Researcher: A tryptophan stands out among the charged residues at this helical site on a coiled coil domain-containing protein from Gammaproteobacteria.

The target sequence is MSSESDRSAYEQKARAKLKEWNAEIDKLSAKAEQASADTKMKYRDEIDKLQTKRESMKKKLEQLHGKSGDAWDEFKDGVEDAWTDMKRSIERARDRLR

The starting antibody Fv is VH: EVQLVESGGGLVQPGGSLRLSCAASGFTIYYRRMHWVRQAPGKGLEWVAYIYPRRGSTSYADSVKGRFTISADTSKNTAYLQMNSLRAEDTAVYYCAREEFFLEEGGDRVIAYWGQGTLVTVSS VL: DIQMTQSPSSLSASVGDRVTITCRASQSIYSILAWYQQKPGKAPKLLIYSASNLQSGVPSRFSGSRSGTDFTLTISSLQPEDFATYYCQQTDSPQNLTFGQGTKVEIK

Predicted structure:
Amino acid sequence: MSSESDRSAYEQKARAKLKEWNAEIDKLSAKAEQASADTKMKYRDEIDKLQTKRESMKKKLEQLHGKSGDAWDEFKDGVEDAWTDMKRSIERARDRLR
Amino acid sequence: EVQLVESGGGLVQPGGSLRLSCAASGFTIYYRRMHWVRQAPGKGLEWVAYIYPRRGSTSYADSVKGRFTISADTSKNTAYLQMNSLRAEDTAVYYCAREEFFLEEGGDRVIAYWGQGTLVTVSS
Amino acid sequence: DIQMTQSPSSLSASVGDRVTITCRASQSIYSILAWYQQKPGKAPKLLIYSASNLQSGVPSRFSGSRSGTDFTLTISSLQPEDFATYYCQQTDSPQNLTFGQGTKVEIK
């Protein structure tokens, strides 16, 4: 069973990384808005998907807070799956909006 | 603190069967993807299989699919690799390994902890 | 399936040399790649995850980078304990995790 200190440290790291991703999504969104009209239309769906994933991740991280024991491990597992998906999506968007 | 100890290796004839065990300590395997990775003598690393006990999900390399079965007994904190229809090319040191999730720099699931390995020799 | 092509297969180098090892993925794996060090008779040891992040306890002379589907492990000043075989591994596909074939770094 993880200690309260270990859980708190994990949550602090996750929140810090979420802030970094928020900044990255904002940069990608600004880049997409500067593109030509045809390019902007192609990227709009990608940016909308990222923003939806950002809100879902925020909610999952809020749900993790205050859990302990097996419940914390269950919610942590869901956070990590969403994290992997978010990383892939940001890197895909970064590559496409180059 | 995290320890993985493989056992069950040995000499077996082609077509035979063997079951490897991976006893884990310092963590519970229920919430971790546990892997088997093998290395033939003088050769590189080859991923074999993983299990995620909580969800019961498994995955296998094409070279072993249909012949090997990965399983876990969470009450014993032990993962297993049942190897059937063994072939000479299955001769290798078999490592048990555990994933870790790294949050830093984008987060990733990566094999981070390895056992010492157990040798399986398939020979007539 | 994703193939990892690692080069060179071996190299000879002296203490203090800068060493570069590359892996190429057959398709995009984003930055989801790890580097491992293995000494004879020992299990592999994780050096780098997510292409460029050092595992705890790994010396700063090790670094990793990505350019498209090409990944590089660099040892800035080779030390005696760095003579080993190095492997990359793609970790993007949860169904078929693939290692490169390895690079043996030998004493010149």

Modeller: That is the target's Trp83. Numbering runs sequentially along each chain; antibody residues carry VH or VL, and all others belong to the target. Every structure and outcome here is computed from a model of the interface, not measured.

Researcher: VL Ser31 makes a backbone hydrogen bond to Glu91. Does the VL S31H variant bind less well than the starting design?

Modeller: Yes, it is predicted to bind less well. No reliable binding arrangement emerges. Histidine may be too bulky for such a close approach to the helix.

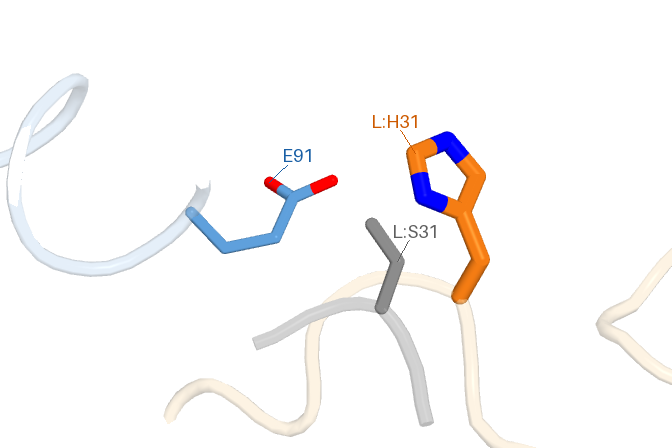
VL S31H near Glu91, with the old side chain gray, the new one orange and target residues blue. Dashes in these pictures mark polar contacts in a single prediction; the discussion ignores those that don't recur across predictions.

Researcher: VH Tyr31 hydrogen-bonds to Asp70 and rests against Asp73, VH Arg109 forms salt bridges with Glu80 and Asp81, and VL Pro94 has no lasting contact. Is VH Y31F + VH R109Y + VL P94A likely to strengthen binding?

Modeller: No, it probably weakens it, and the placement becomes uncertain. Losing a positive charge beside acidic residues could contribute, but the mutations cannot be judged separately.

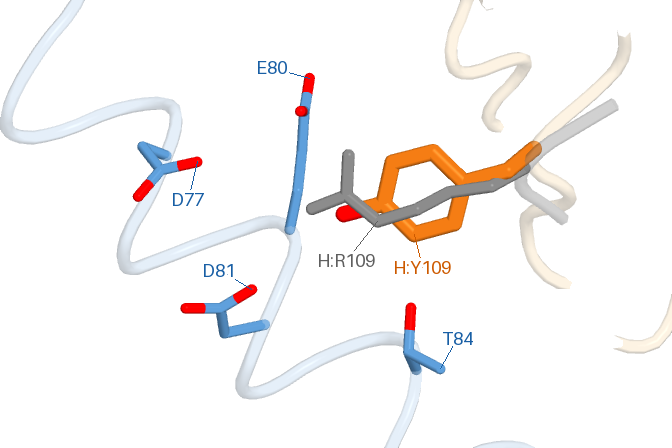
VH R109Y with Asp77, Glu80, Asp81 and Thr84.

Researcher: VL Tyr30 lies against Glu91 and Arg92, VL Ser31 bonds to Glu91, and VL Ile32 grazes Arg88. How does VL Y30R + VL S31T + VL I32G alter recognition?

Modeller: Predicted recognition worsens, with no dependable pose. Together these mutations remove packing surface and bring positive charge toward target arginines; either might hurt.

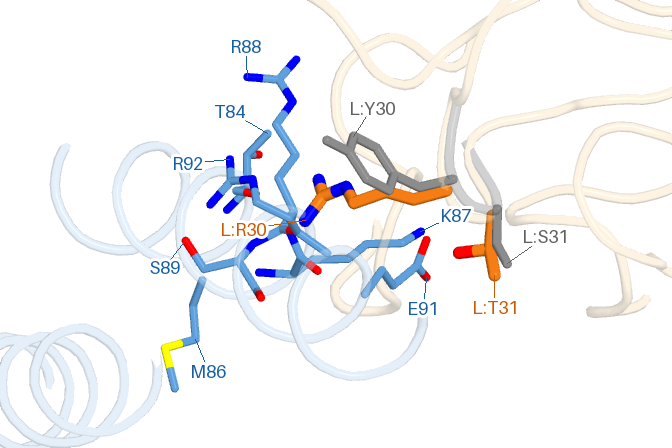
VL Y30R + VL S31T laid onto the earlier pose, near Lys87, Arg88, Glu91 and Arg92.

Researcher: VH Leu103 nestles among Tyr10, Lys13, Ala14 and Trp83. How would binding shift with VH L103A?

Modeller: It would likely weaken greatly, and the antibody finds no clear position. Leucine seems to fill a hydrophobic patch between the helices that alanine is too short to cover.

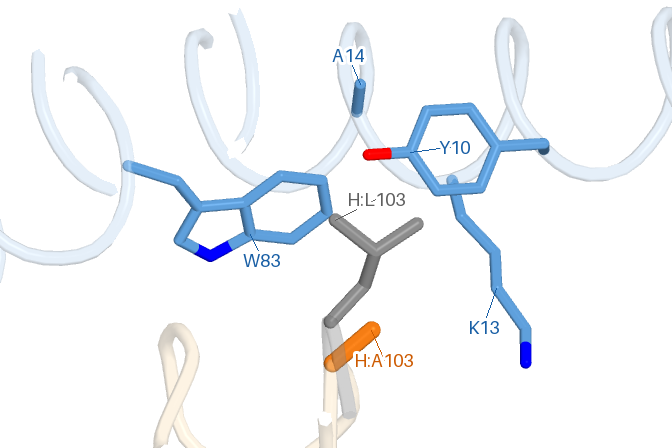
VH L103A with Tyr10, Lys13, Ala14 and Trp83.

Researcher: VH Ile29 has no consistent contact with the target. Does VH I29S bind less well than the running best?

Modeller: No, it is predicted to bind better and becomes the running best. The serine makes no consistent contact either, though VH Gly107, in another loop, gains a backbone hydrogen bond to Thr84. The effect is presumably indirect; the contacts do not show how.

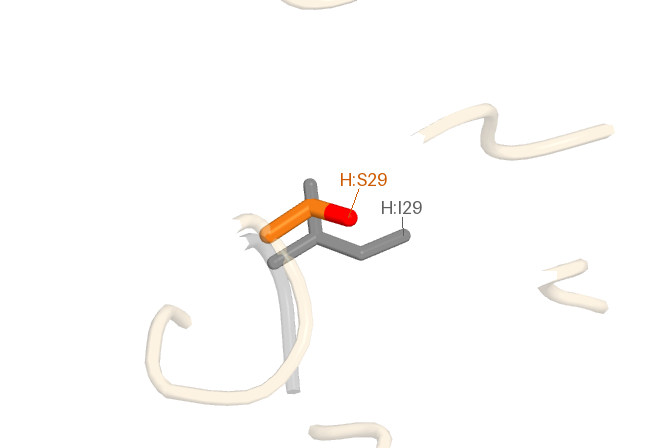
VH I29S, with no target residue close enough to draw.

Researcher: VH Arg55 pairs with Asp77 and Asp81, VH Gly107 has that bond to Thr84, and VL Ile32 brushes Lys87 and Arg88. Is VH R55K + VH G107P + VL I32T likely to strengthen binding?

Modeller: No, it probably weakens it sharply, leaving the pose unresolved. Proline restricts the backbone and lacks an amide hydrogen, while lysine offers fewer hydrogen bonds than arginine. Any of the mutations could be responsible.

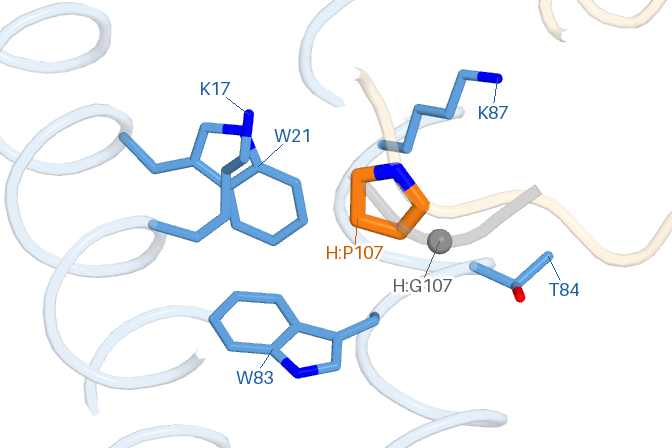
VH G107P with Lys17, Trp21, Trp83, Thr84 and Lys87.

Researcher: VH Phe101 leans on Glu80, VH Leu103 occupies the Trp83 patch, and VL Tyr30 covers Glu91 and Arg92. What does VH F101Y + VH L103F + VL Y30R do to recognition?

Modeller: Predicted recognition becomes much worse, without a trustworthy arrangement. Larger side chains may crowd the patch, or the new arginine may repel Arg92.

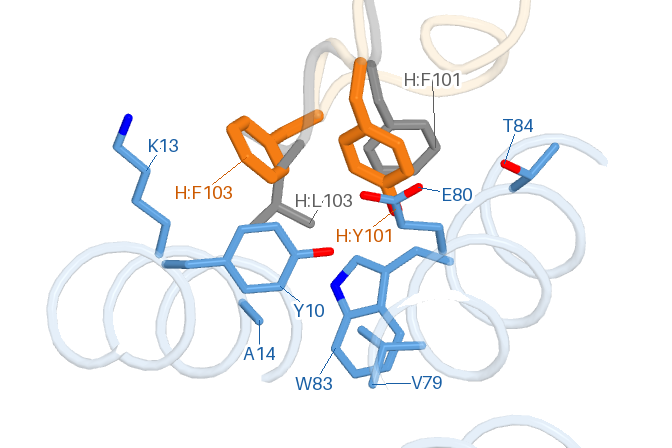
VH L103F + VH F101Y laid onto the earlier pose, near Tyr10, Lys13, Glu80 and Trp83.

Researcher: VH Tyr52 touches and hydrogen-bonds to Asp77, VH Phe101 meets Glu80, and VH Gly107 bonds to Thr84. How would binding shift with VH Y52N + VH F101M + VH G107S?

Modeller: It would likely weaken a great deal. The complex is poorly defined. Removing both aromatic rings may cost broad contact with the helix, although no mutation is isolated here.

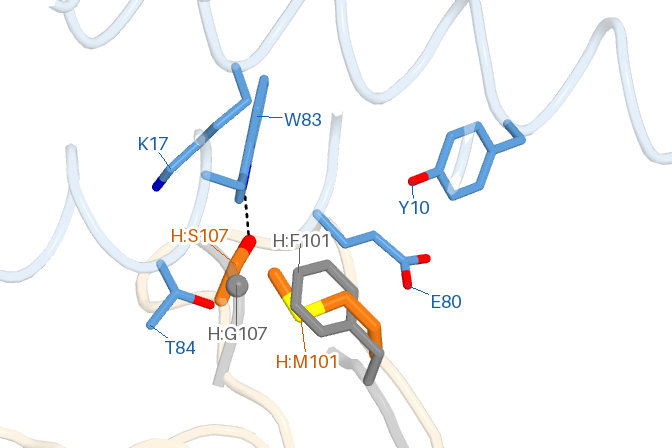
VH F101M + VH G107S with Tyr10, Lys17, Glu80, Trp83 and Thr84.

Researcher: VH Arg54 forms a salt bridge with Asp77, VH Arg55 pairs with Asp77 and Asp81, and VL Ser50 hydrogen-bonds to Lys87. Does VH R54H + VH R55F + VL S50R bind less well than the running best?

Modeller: Yes, far less well in the prediction, with no settled pose. The combination removes positive charge from an acidic stretch and adds it beside a lysine, so the charges probably match poorly.

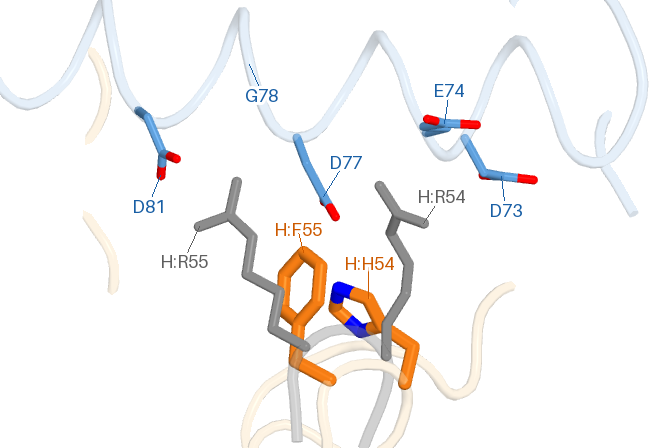
VH R54H + VH R55F laid onto the earlier pose, near Asp73, Glu74, Asp77 and Asp81.

Researcher: VL Tyr30 still lies across Glu91 and Arg92. Is VL Y30E likely to strengthen binding?

Modeller: No, it probably weakens it severely, and the binding position is unclear. Glutamate might pair with Arg92, but it gives up the ring's flat surface and could be repelled by Glu91 and Asp95.

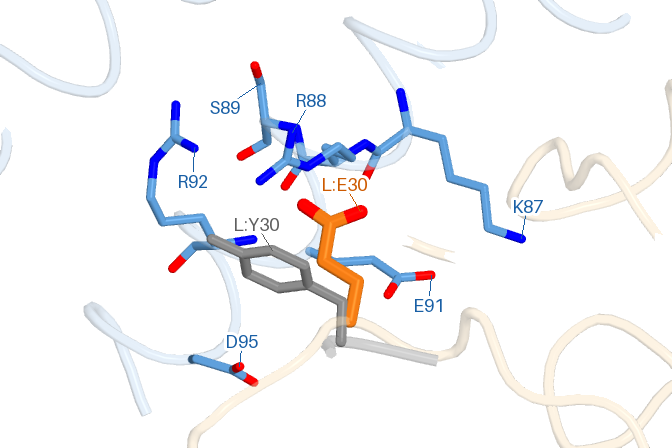
VL Y30E laid onto the earlier pose, near Arg88, Glu91, Arg92 and Asp95.

Researcher: VH Gly106 skims Lys17, Trp21, Trp83, Thr84 and Lys87. How does VH G106L alter recognition?

Modeller: Predicted recognition worsens. Leucine settles against Trp21, Lys87 and Ile90, but VH Gly107 loses its bond to Thr84. Glycine may allow a loop shape worth more than the added packing.

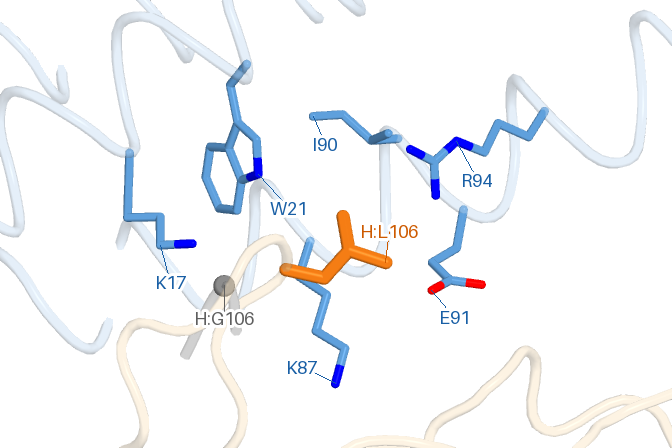
VH G106L with Lys17, Trp21, Lys87 and Ile90.

Researcher: Back at VL Tyr30, against Glu91 and Arg92, how would binding shift with VL Y30W?

Modeller: It would likely weaken. Tryptophan keeps those contacts and also reaches Arg88, so the contacts do not explain the decline. It costs less than glutamate, suggesting that a ring matters and tyrosine fits better.

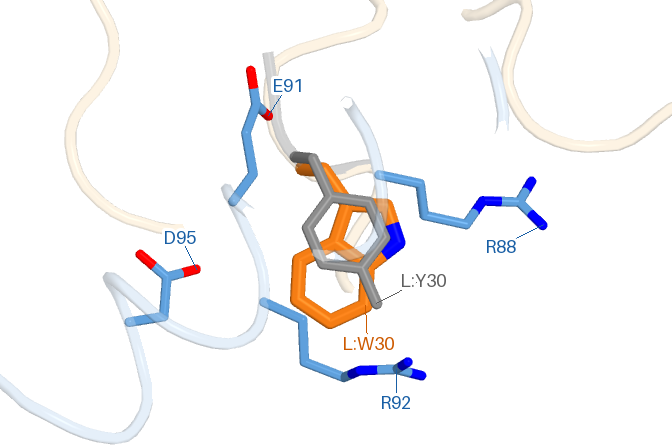
VL Y30W with Arg88, Glu91, Arg92 and Asp95.

Researcher: VH Arg55 bridges to Asp77 and Asp81. Does VH R55S alone bind less well than the running best?

Modeller: Yes, predicted binding is weaker. Serine has no lasting contact with the target, presumably lacking both the reach and the charge to engage those aspartates.

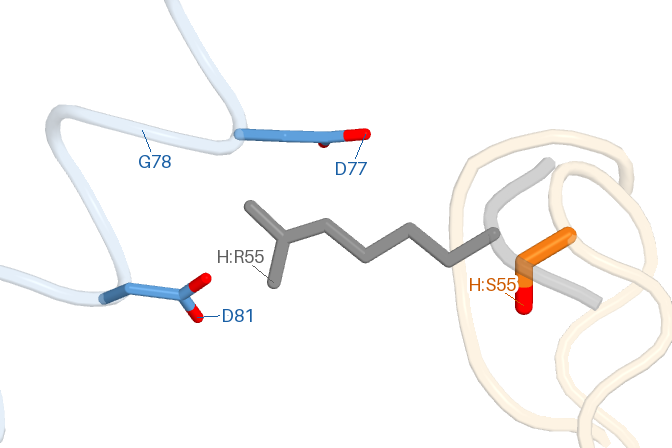
VH R55S with Asp77, Gly78 and Asp81.

Researcher: VH Gly107 bonds to Thr84, VH Asp108 forms a salt bridge with Lys87, and VL Ile32 lightly touches Lys87 and Arg88. Is VH G107D + VH D108G + VL I32F likely to strengthen binding?

Modeller: Yes, likely, and all these mutations enter the running best. VL Phe32 lies against Thr84, Lys87 and Arg88, and VH Leu103 gains a backbone hydrogen bond to Trp83. VH Asp107 and VH Gly108 only graze the target, while VH Arg109 loses Asp81 and approaches the like-charged Arg88. The new packing may outweigh the lost polar contacts, but the credit belongs to the combination.

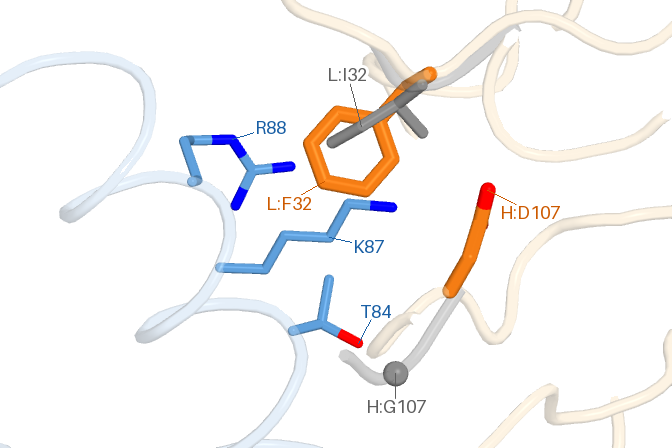
VL I32F + VH G107D with Thr84, Lys87 and Arg88.

Researcher: VH Asp107 sits at the fringe of Thr84 and Lys87. How does VH D107S alter recognition?

Modeller: Predicted recognition is essentially unchanged, so aspartate stays. Serine just brushes Lys87, and VH Arg109 no longer sits close to Arg88. The aspartate's charge appears to matter little in this pose.

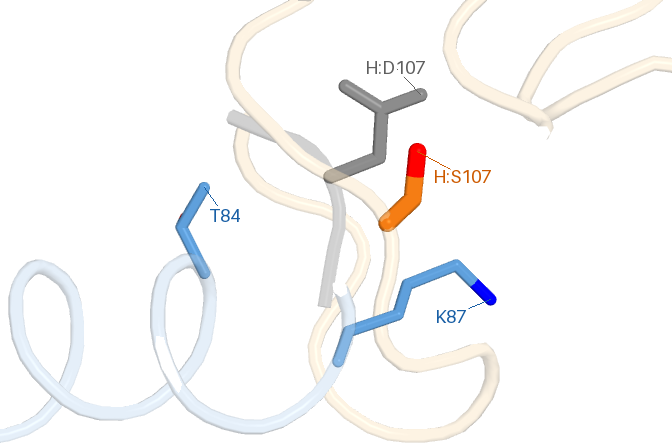
VH D107S with Thr84 and Lys87.

Researcher: VH Tyr31 now simply rests against Asp73. How would binding shift with VH Y31F alone?

Modeller: It would probably strengthen greatly, giving a new running best. Phenylalanine only skims Glu74 and Asp77, but its neighbours change partners. VH Ser29 hydrogen-bonds to Asp77, and VH Arg32 trades an unfavorable approach to Lys76 for a salt bridge with Asp77. VH Tyr52 moves its hydrogen bond from Asp77 to Asp81, and VH Arg55 releases Asp77.

Removing the hydroxyl seems to let the antibody slide into a better match along the helix. This mutation also appeared in an earlier, less favorable combination, so its companions or the background probably mattered there.

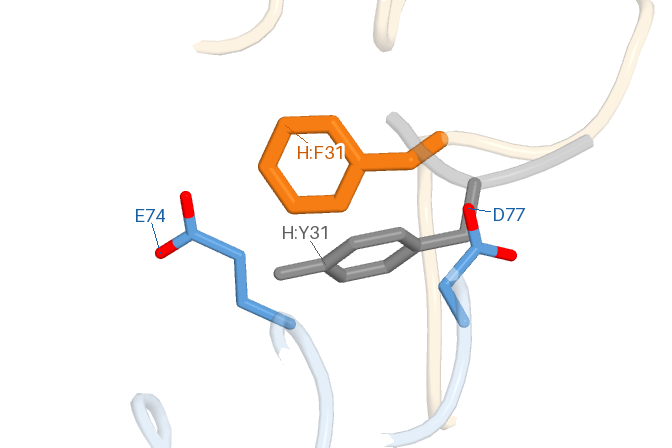
VH Y31F near Glu74 and Asp77, with the old binder laid onto the new pose.

Researcher: VL Asp92 now forms a salt bridge with the target's Arg92. Does VL D92Y bind less well than the running best?

Modeller: Yes, it is predicted to bind far less well. Tyrosine lies against Arg88 and the salt bridge disappears. VH Ser29 and VH Arg32 also lose Asp77, and VH Arg32 returns toward Lys76, despite new contacts from VH Leu103 to Ala14 and VH Glu104 to Lys17. The aspartate may help hold the whole antibody in register.

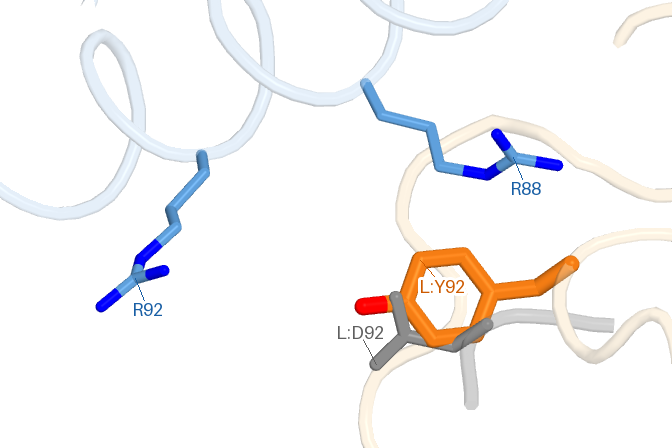
VL D92Y with Arg88 and Arg92.

Researcher: Which design is best overall?

Modeller: The one carrying VH I29S + VH Y31F + VH G107D + VH D108G + VL I32F. Its interface is confidently modelled, and its predicted binding is far better than the starting design's.

Its sequence is VH: EVQLVESGGGLVQPGGSLRLSCAASGFTSYFRRMHWVRQAPGKGLEWVAYIYPRRGSTSYADSVKGRFTISADTSKNTAYLQMNSLRAEDTAVYYCAREEFFLEEGDGRVIAYWGQGTLVTVSS VL: DIQMTQSPSSLSASVGDRVTITCRASQSIYSFLAWYQQKPGKAPKLLIYSASNLQSGVPSRFSGSRSGTDFTLTISSLQPEDFATYYCQQTDSPQNLTFGQGTKVEIK

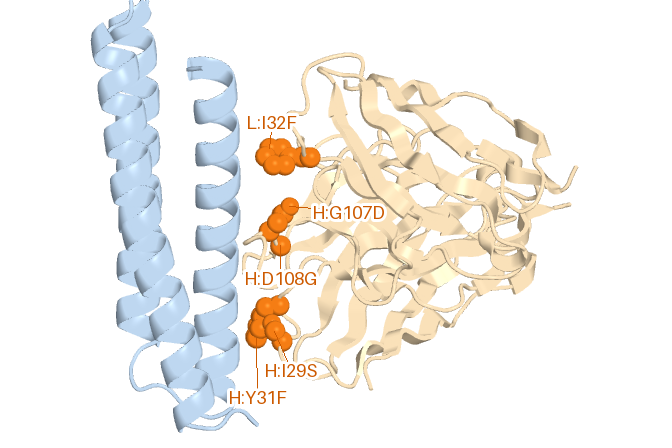
The final complex, with the target pale blue, the binder pale orange and side chains that differ from the start as orange spheres.

Researcher: What does this target want from a binder?

Modeller: The predictions favor a hydrophobic anchor with matched charges on either side. VH Leu103 covers Tyr10 and Trp83, with VH Phe101 alongside on Glu80 and Trp83. The acidic stretch suits positive charges and hydrogen-bond donors: VH Arg32 for Asp77 and Glu80, VH Ser29 for Asp77, and VH Tyr52 and VH Arg55 for Asp81. Phenylalanine is favored over tyrosine at VH position 31.

Farther along, the predictions favor rings, VL Tyr30 and VL Phe32, across the long side chains around Arg92. VL Asp92 pairs with that arginine, while VH Glu105 meets Lys87, VH Asp107 meets Arg88, VH Arg109 meets Asp85 and VL Arg66 meets Asp95, though not all are tested individually.

The changes to avoid are shrinking VH Leu103, removing the charge of VH Arg55 or VL Asp92, making VL Tyr30 acidic or larger, and adding bulk at VH Gly106 or VL Ser31. Extra contact is predicted to help little if it disturbs the fit elsewhere.